# Designing a minibinder for a Che-family response regulator

A surface that mixes greasy side chains with positive charges poses two problems at once: a binder has to shield the nonpolar atoms from water while leaving the charges either solvated or paired. This site, where leucine and methionine lay among arginine and lysine on a helix, was such a surface. It belonged to a Thermodesulfobacteriota protein related to the Che-family response regulators of two-component systems.

The target sequence, possibly a single domain: MKILIIDDTRLSRMMLMKRMPEKIRNTATIIQGENGQEAVDLYREHSPDILFLDLTMPVMDGFEALTLIMAHDPQAIVYIVTADVQAKSKEKVVASGATEMEAKPISAERLTEILASLPESA

The starting design, a helical minibinder of 90 residues: MSEIAKKLYDLFKKNGISEELKKVFKKLIKEGKISEDDVDYIEVLLSVLFDKDMNEEEIEKIKNQILAELKSEEAKEIVKSIYDEYLKEQ

Computed backbone of the complex, before any changes:
């Protein structure tokens, strides 16, 4: 399982990893990036099974990154994880193809549910 | 708060995330002083403080980010006091 985590804040990435089930955290390939450009580049390079993507980032924000990733891979599984939970933001990311928008902080229980819902990879 | 922070720091230093450490957190949650989310942040701080790959500049940045995320004033005081315990040992 390849997991891509994109957030400009190291603490946010550490908290997300802290809340993953221990066996997934210890066995998954976890790839990290700090901005929307890295999100696009790393997605294209690694073809991850799931992307956790923050919206507010320098260089390229999460909205633009989402658009480019979905244009590249319409089957991408993208969870937006953000402090911005306003209805307009949710409508925009869903319309752009995000799987779902999650409020920060995302709970360990919710992460377990999300990761368990992924198709088994070959 | 400084007594609690020193206890948490010393317990983590001794045994990491242990049953004794969890008991202190459970008591603070039961007393309404901190939340389970606050515990996650405090445990991340403790892990960072004892991580050989972290430099002091990175540690201070993460501590400040944790303080900005915390909602409980008691949790903030605990984090500040834990960081002070770390500095005493440098």
């Amino acid at each position: 399982m390849k997991i891509l985590i994109i957030d400009d804040t190291r603490l946010s990435r550490m908290m997300l990893m802290k809340r993953m089930p221990e066996k997934i955290r210890n066995t998954a390939t976890i790839i990290q990036g700090e901005n929307g450009q890295e999100a696009v580049d790393l997605y294209r390079e690694h073809s991850p099974d799931i992307l956790f993507l923050d919206l507010t980032m320098p260089v390229m924000d999460g909205f633009e990154a989402l658009t480019l990733i979905m244009a590249h891979d319409p089957q991408a599984i993208v969870y937006i994880v953000t402090a911005d939970v306003q209805a307009k933001s949710k409508e925009k990311v869903v319309a752009s193809g995000a799987t779902e928008m999650e409020a920060k902080p995302i709970s360990a229980e919710r992460l377990t549910e999300i990761l368990a819902s992924l198709p088994e990879s070959a | 708060m400084s007594e609690i922070a020193k206890k948490l720091y010393d317990l983590f230093k001794k045994n990491g995330i242990s049953e004794e450490l969890k008991k202190v957190f459970k008591k603070l949650i039961k007393e309404g002083k901190i939340s389970e989310d606050d515990v996650d942040y405090i445990e991340v701080l403790l892990s960072v403080l004892f991580d050989k790959d972290m430099n002091e500049e990175e540690i201070e940045k993460i501590k400040n980010q944790i303080l900005a995320e915390l909602k409980s004033e008691e949790a903030k005081e605990i984090v500040k006091s834990i960081y002070d315990e770390y500095l005493k040992e440098q």

Every structure and binding outcome described here came from computation rather than experiment.

In the starting model, the binder's third and fourth helices covered target L11, M14 and M15, while its acidic residues met target R10, K18 and R19. Each mutant was made from the working design, the best one so far, and compared with it.

## Y41L/Q65N

Binder Y41, on helix 3, lay against target L11 and M15, and binder Q65, on helix 4, also touched L11. With Y41L/Q65N, the binder was predicted to hold the target less avidly. No reliable bound structure emerged. Both replacements shortened side chains, which may have left target L11 less well covered.

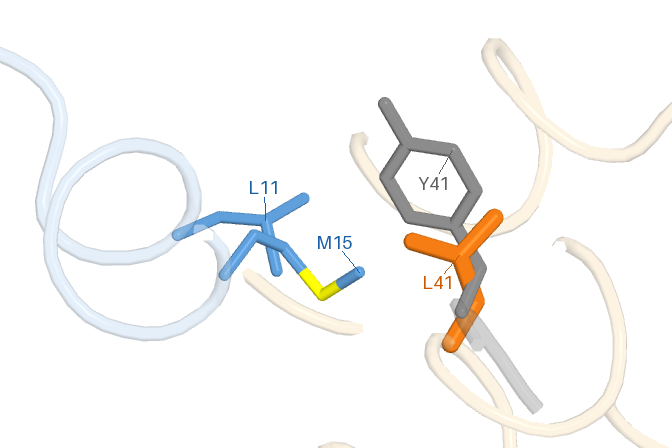
Y41L is shown beside target L11 and M15, with the old side chain gray, the new one orange and target residues blue. The close-ups each come from a single predicted structure, whose polar contacts are dashed; some don't hold up in repeat predictions, and the text doesn't count them.

## Y41I/Q65H

The same two neighbors of target L11 became a branched isoleucine and a ring-bearing histidine. The modelled grip of this mutant loosened. Its placement was uncertain, so contacts could not explain the loss.

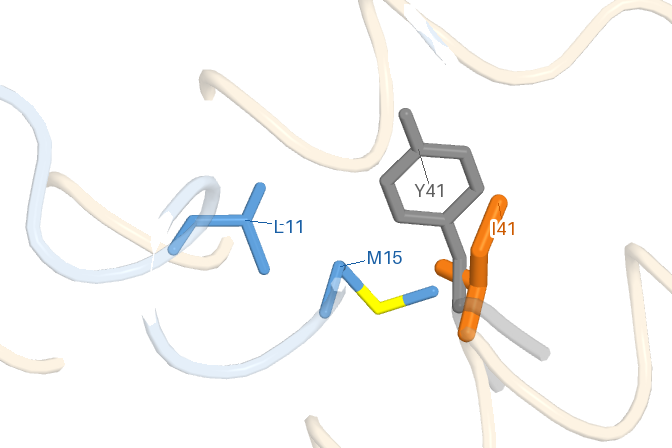
Y41I is shown with target L11 and M15.

## Y41F/E58M

Y41F removed the hydroxyl from the ring over target L11 and M15, while E58M removed a helix 4 carboxylate that paired with target R10. The mutant was computed to underperform the working design by a wide margin. There was no dependable pose, and the lost hydroxyl, the lost charge or both could have been responsible.

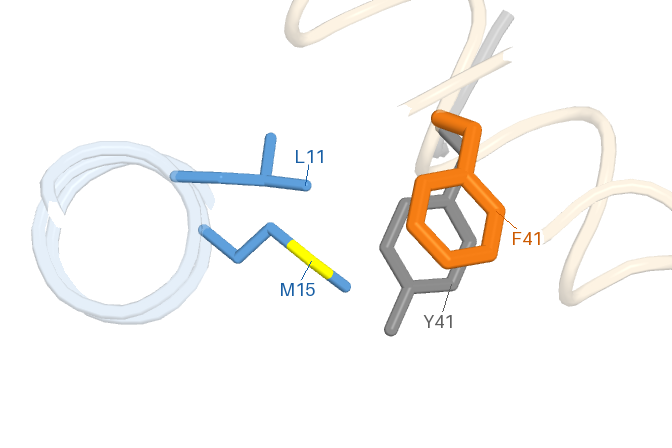
Y41F appears beside target L11 and M15.

## Y41M/Q65T

Flexible methionine replaced the tyrosine covering target L11 and M15, and threonine replaced the glutamine beside L11. With Y41M/Q65T, the binder was expected to bind less avidly. The model did not settle on an arrangement, though methionine may have been a poor substitute for a flat ring, and threonine generally suits helices less well than glutamine.

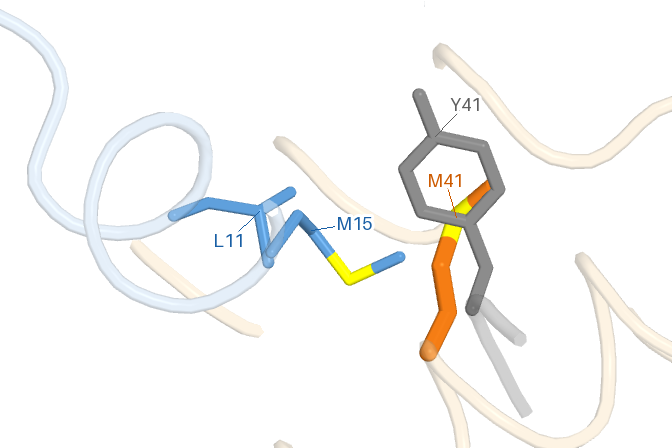
Y41M is drawn with target L11 and M15.

## D37K/Y41M

Binder D37, on helix 3, formed a salt bridge with target R19. Here its charge was reversed, alongside Y41M. The predicted grip loosened sharply. No trustworthy complex resulted, but repulsion between the new lysine and the target's arginine was a plausible contributor.

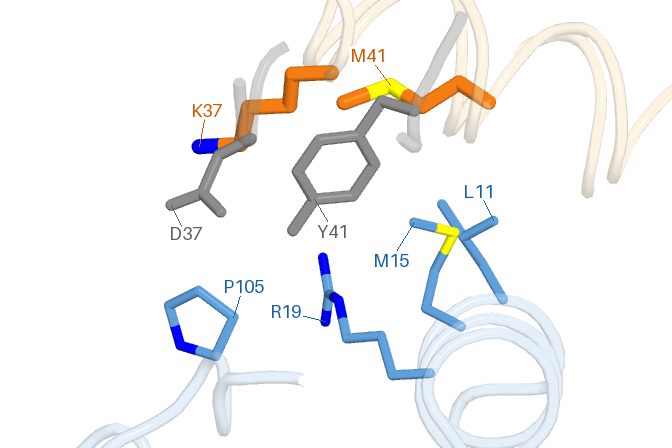
D37K and Y41M are shown with target L11, M15, R19 and P105.

## V44E/Q65R

Binder V44, on helix 3, rested on target M15 and K18, and binder Q65 on target L11. Both received charged replacements. In the calculation, this mutant fell far short of the working design. Its pose was unresolved; the cost of stripping water from charges beside a nonpolar patch offered one possible reason.

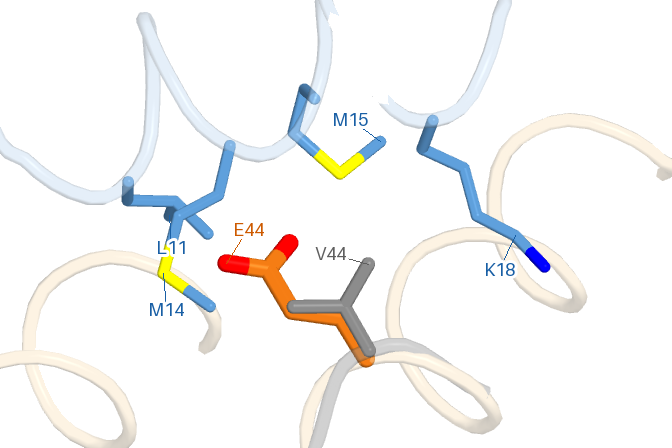
V44E is laid onto the earlier design's pose, beside target L11, M14, M15 and K18.

## K22E/E73D

Binder K22, on helix 2, and E73, on helix 5, had no lasting contact with the target. With K22E/E73D, the binder was predicted to bind more avidly, and it became the working design. Neither new residue made a steady contact, so the interface did not explain the gain. A more negative net charge might have suited the positive site.

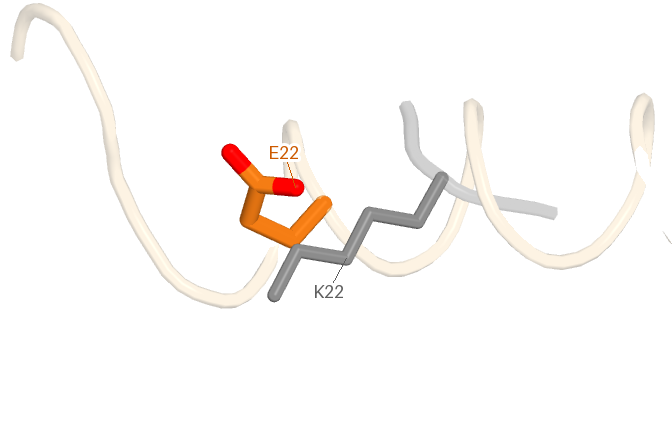
K22E is shown with no target residue near enough to draw.

## D40S/Y41G

On helix 3 of the new working design, D40 paired with target R19 and Y41 leaned on target M15. Serine and glycine took their places. The computed grip weakened greatly, leaving no credible pose. The pair removed a charge and a ring together, and glycine may also have destabilized the helix.

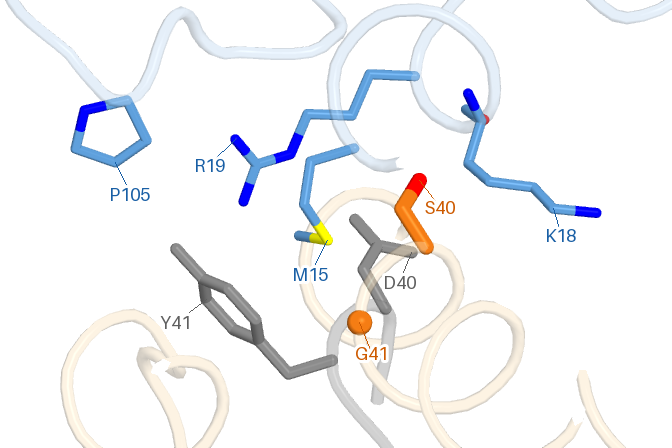
D40S and Y41G appear with target M15, K18, R19 and P105.

## M54D/I62M

Binder M54, in a loop, lay against target R10, while I62, on binder helix 4, only grazed target L11. The binder with M54D/I62M was predicted to outbind the working design, and both replacements were kept.

D54 now formed a salt bridge with target R10, and M62 nestled against target R10, L11 and M14. Binder D40 also gained contact with target M15. Charge pairing and methionine's longer reach probably helped, although their shares could not be separated.

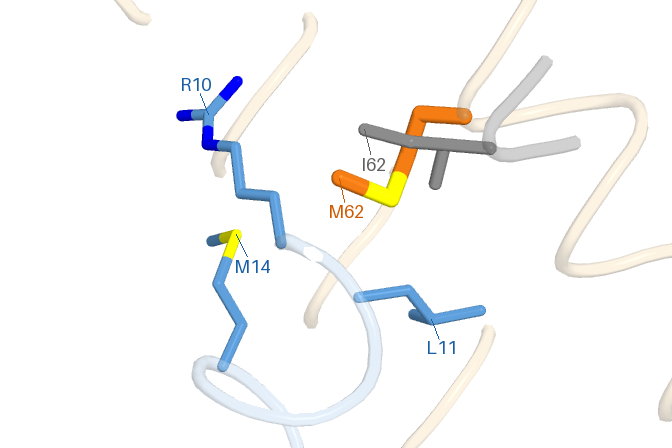
I62M is shown with target R10, L11 and M14.

## V39A/D54E

V39A trimmed a helix 3 residue with no steady target contact, and D54E lengthened the acid paired with target R10. With both, the binder was expected to bind more avidly, and this became the working design. A39 made no steady contact either, and E54 kept the salt bridge. The extra methylene may have eased its geometry, but an indirect effect of alanine, which favors helices, was also possible.

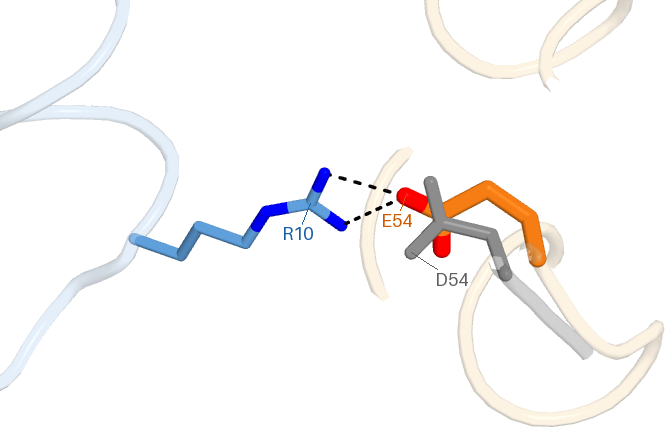
D54E is drawn beside target R10.

## E54D/M62W

E54D shortened the partner of target R10 again, while M62W put tryptophan where methionine touched target R10 and L11. The modelled grip slackened severely. No reliable pose was found. Since aspartate had already supported the salt bridge, crowding by the rigid indole seemed the likelier cause of that disruption.

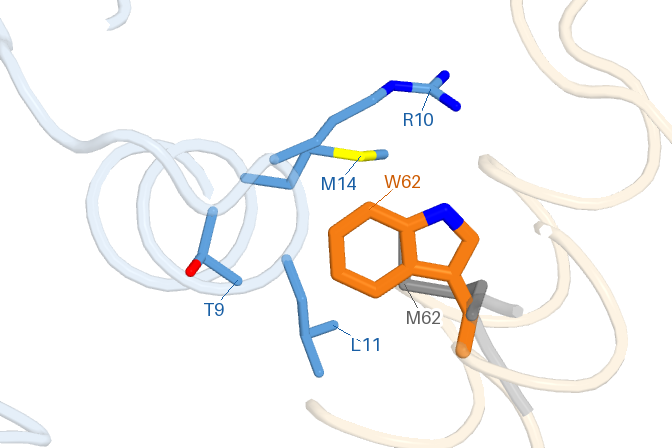
M62W appears with target T9, R10, L11 and M14.

## E19Q/E43L

Binder E19, on helix 2, had no regular target partner, whereas E43, on helix 3, both lay along target K18 and paired with its charge. The binder with E19Q/E43L was computed to underperform the working design. L43 still touched K18, and binder D40 picked up a salt bridge to that lysine, apparently without making up for the two acids removed.

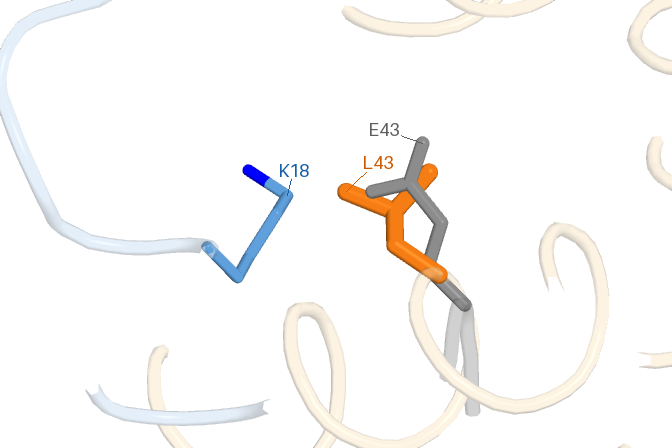
E43L is shown beside target K18.

## E43L/E54D

This mutant altered the glutamates paired with target K18 and R10. With E43L/E54D, the binder was predicted to bind far less avidly. L43 again touched K18, binder D40 again bridged to it, and D54 retained the bridge to R10. The steeper fall than with E19Q/E43L hinted that length mattered at binder position 54, even when the pairing survived.

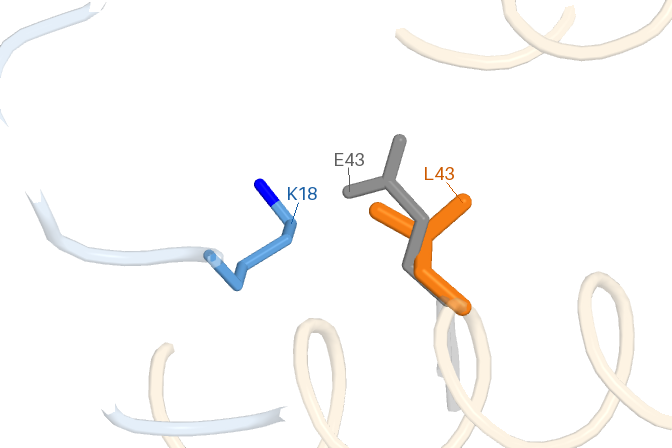
E43L in this mutant is drawn with target K18.

## D40I/M62V

Binder D40 by now touched target M15 and K18 as well as pairing with R19, and binder M62 covered target R10 and L11. Both became branched nonpolar residues. The predicted grip loosened greatly, and the placement was uncertain. Lost charge at one position and shorter reach at the other could each have contributed.

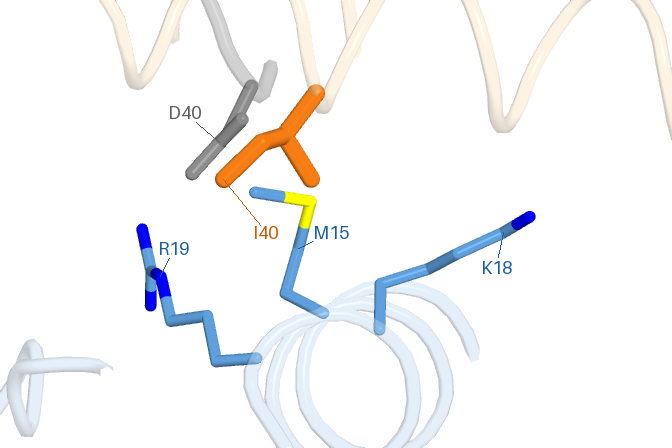
D40I appears beside target M15, K18 and R19.

## D40L/V44F

Leucine replaced the acid paired with target R19, and phenylalanine replaced binder V44, which now sat on target L11 and M14. The mutant trailed the working design badly in the calculation.

L40 kept only the contact with target M15. F44 reached target L11, M14 and K18, but binder V48, further along helix 3, lost its hold on M14. The larger ring may have gained contact at a neighbor's expense, on top of the missing salt bridge.

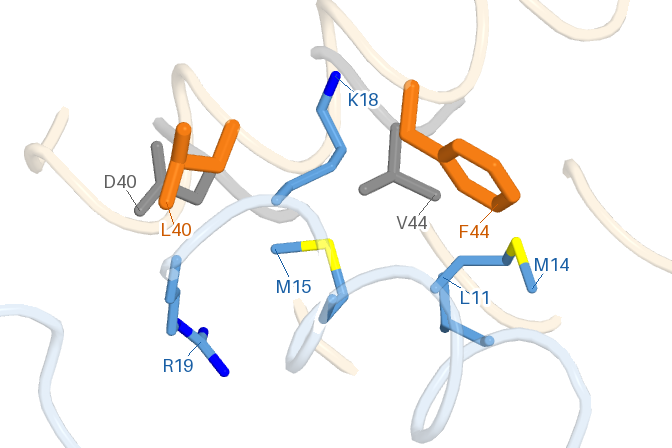
V44F and D40L are shown with target L11, M14, M15, K18 and R19.

## E54L/I82M

Binder E54 paired with target R10, while I82, on binder helix 5, made no persistent target contact. With E54L/I82M, the binder was expected to bind much less avidly. L54 scarcely brushed R10, and M82 found no steady partner. Target K18 gained contact with binder V44 and lost it with D40. The broken salt bridge was the simplest explanation, though I82M might have disturbed the fold.

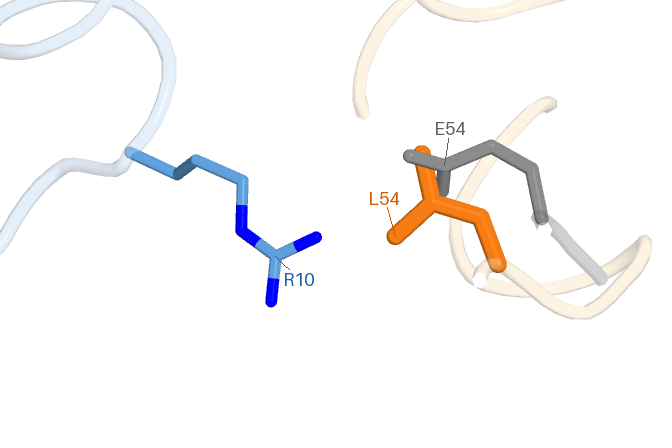
E54L is shown beside target R10.

## D40Y/Y41Q

Tyrosine replaced the aspartate facing target M15, K18 and R19, and glutamine replaced the tyrosine over target L11 and M15. The computed grip weakened sharply. Without a dependable pose, the result could only suggest that a ring one position earlier was no substitute for the original acid and ring.

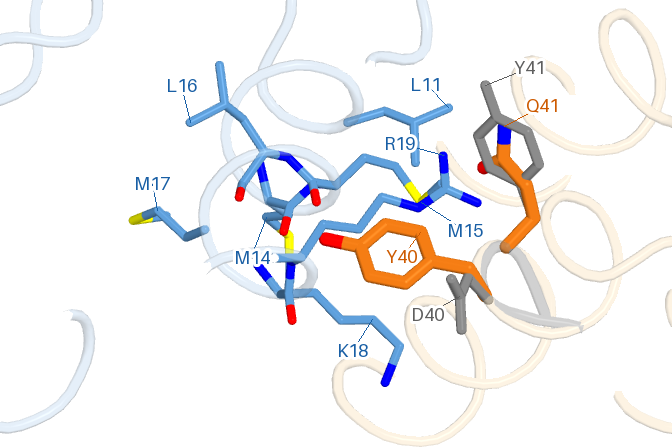
D40Y and Y41Q are laid onto the earlier design's pose, near target residues including L11, M15, K18 and R19.

## D40I/E69I

Isoleucine replaced both binder D40, the partner of target R19, and binder E69, which only skimmed target L11 from helix 4. The mutant was predicted to fall far below the working design. Its bound arrangement was unclear, but losing two acids probably reduced attraction to the positive site.

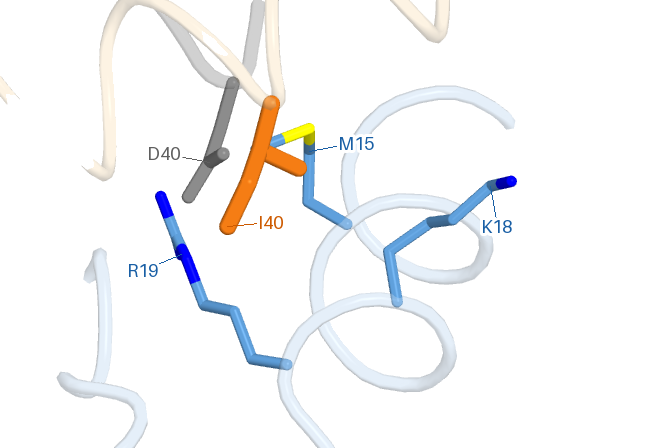
D40I is drawn with target M15, K18 and R19.

## D40S/E43D

D40S removed a charge facing target R19, and E43D shortened the acid on target K18. With this pair, the binder was modelled as binding far less avidly. D43 preserved both packing and charge pairing with K18, whereas S40 lost the bridge to R19 and hardly reached target M15 or K18. That pointed to position 40, without isolating it.

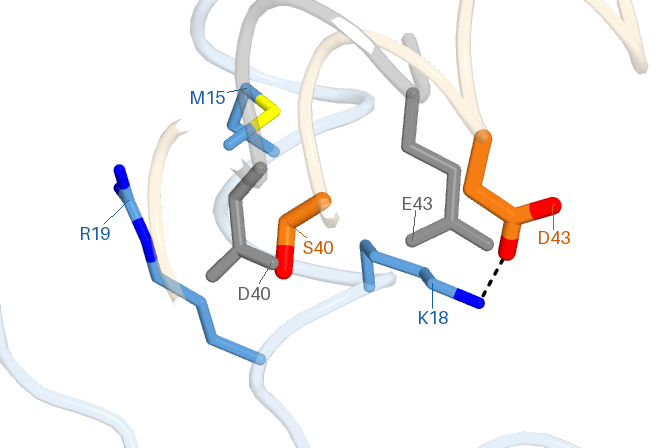
D40S and E43D appear with target M15, K18 and R19.

## The final design and what this target wants

The best design carried K22E/V39A/M54E/I62M/E73D. It was predicted to bind far better than the start, through a confidently modelled interface.

Its sequence: MSEIAKKLYDLFKKNGISEELEKVFKKLIKEGKISEDDADYIEVLLSVLFDKDENEEEIEKMKNQILAELKSDEAKEIVKSIYDEYLKEQ

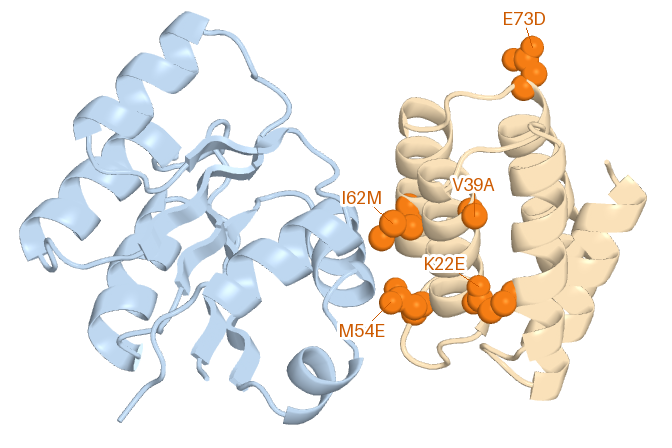
The final complex is shown with the target pale blue, the binder pale orange and side chains that differ from the start as orange spheres.

The predictions favored a fitted nonpolar center over target L11, M14 and M15, supplied by binder Y41, V44, V48, M62 and I66. The preferred combination had tyrosine at 41, compact valine at 44 and long, flexible methionine at 62. V48 and I66 were never varied.

Around that center they favored acids: binder D37 and D40 for target R19, E43 for target K18, and E54 for target R10, where glutamate appeared preferable to aspartate.

They disfavored removing or reversing those charges, replacing Y41, putting a charge or a large ring at 44, and using valine or tryptophan at 62. Because replacements always came in pairs, each preference remained an inference. The most consistent was that every mutant lacking D40 or Y41 was predicted to bind less well.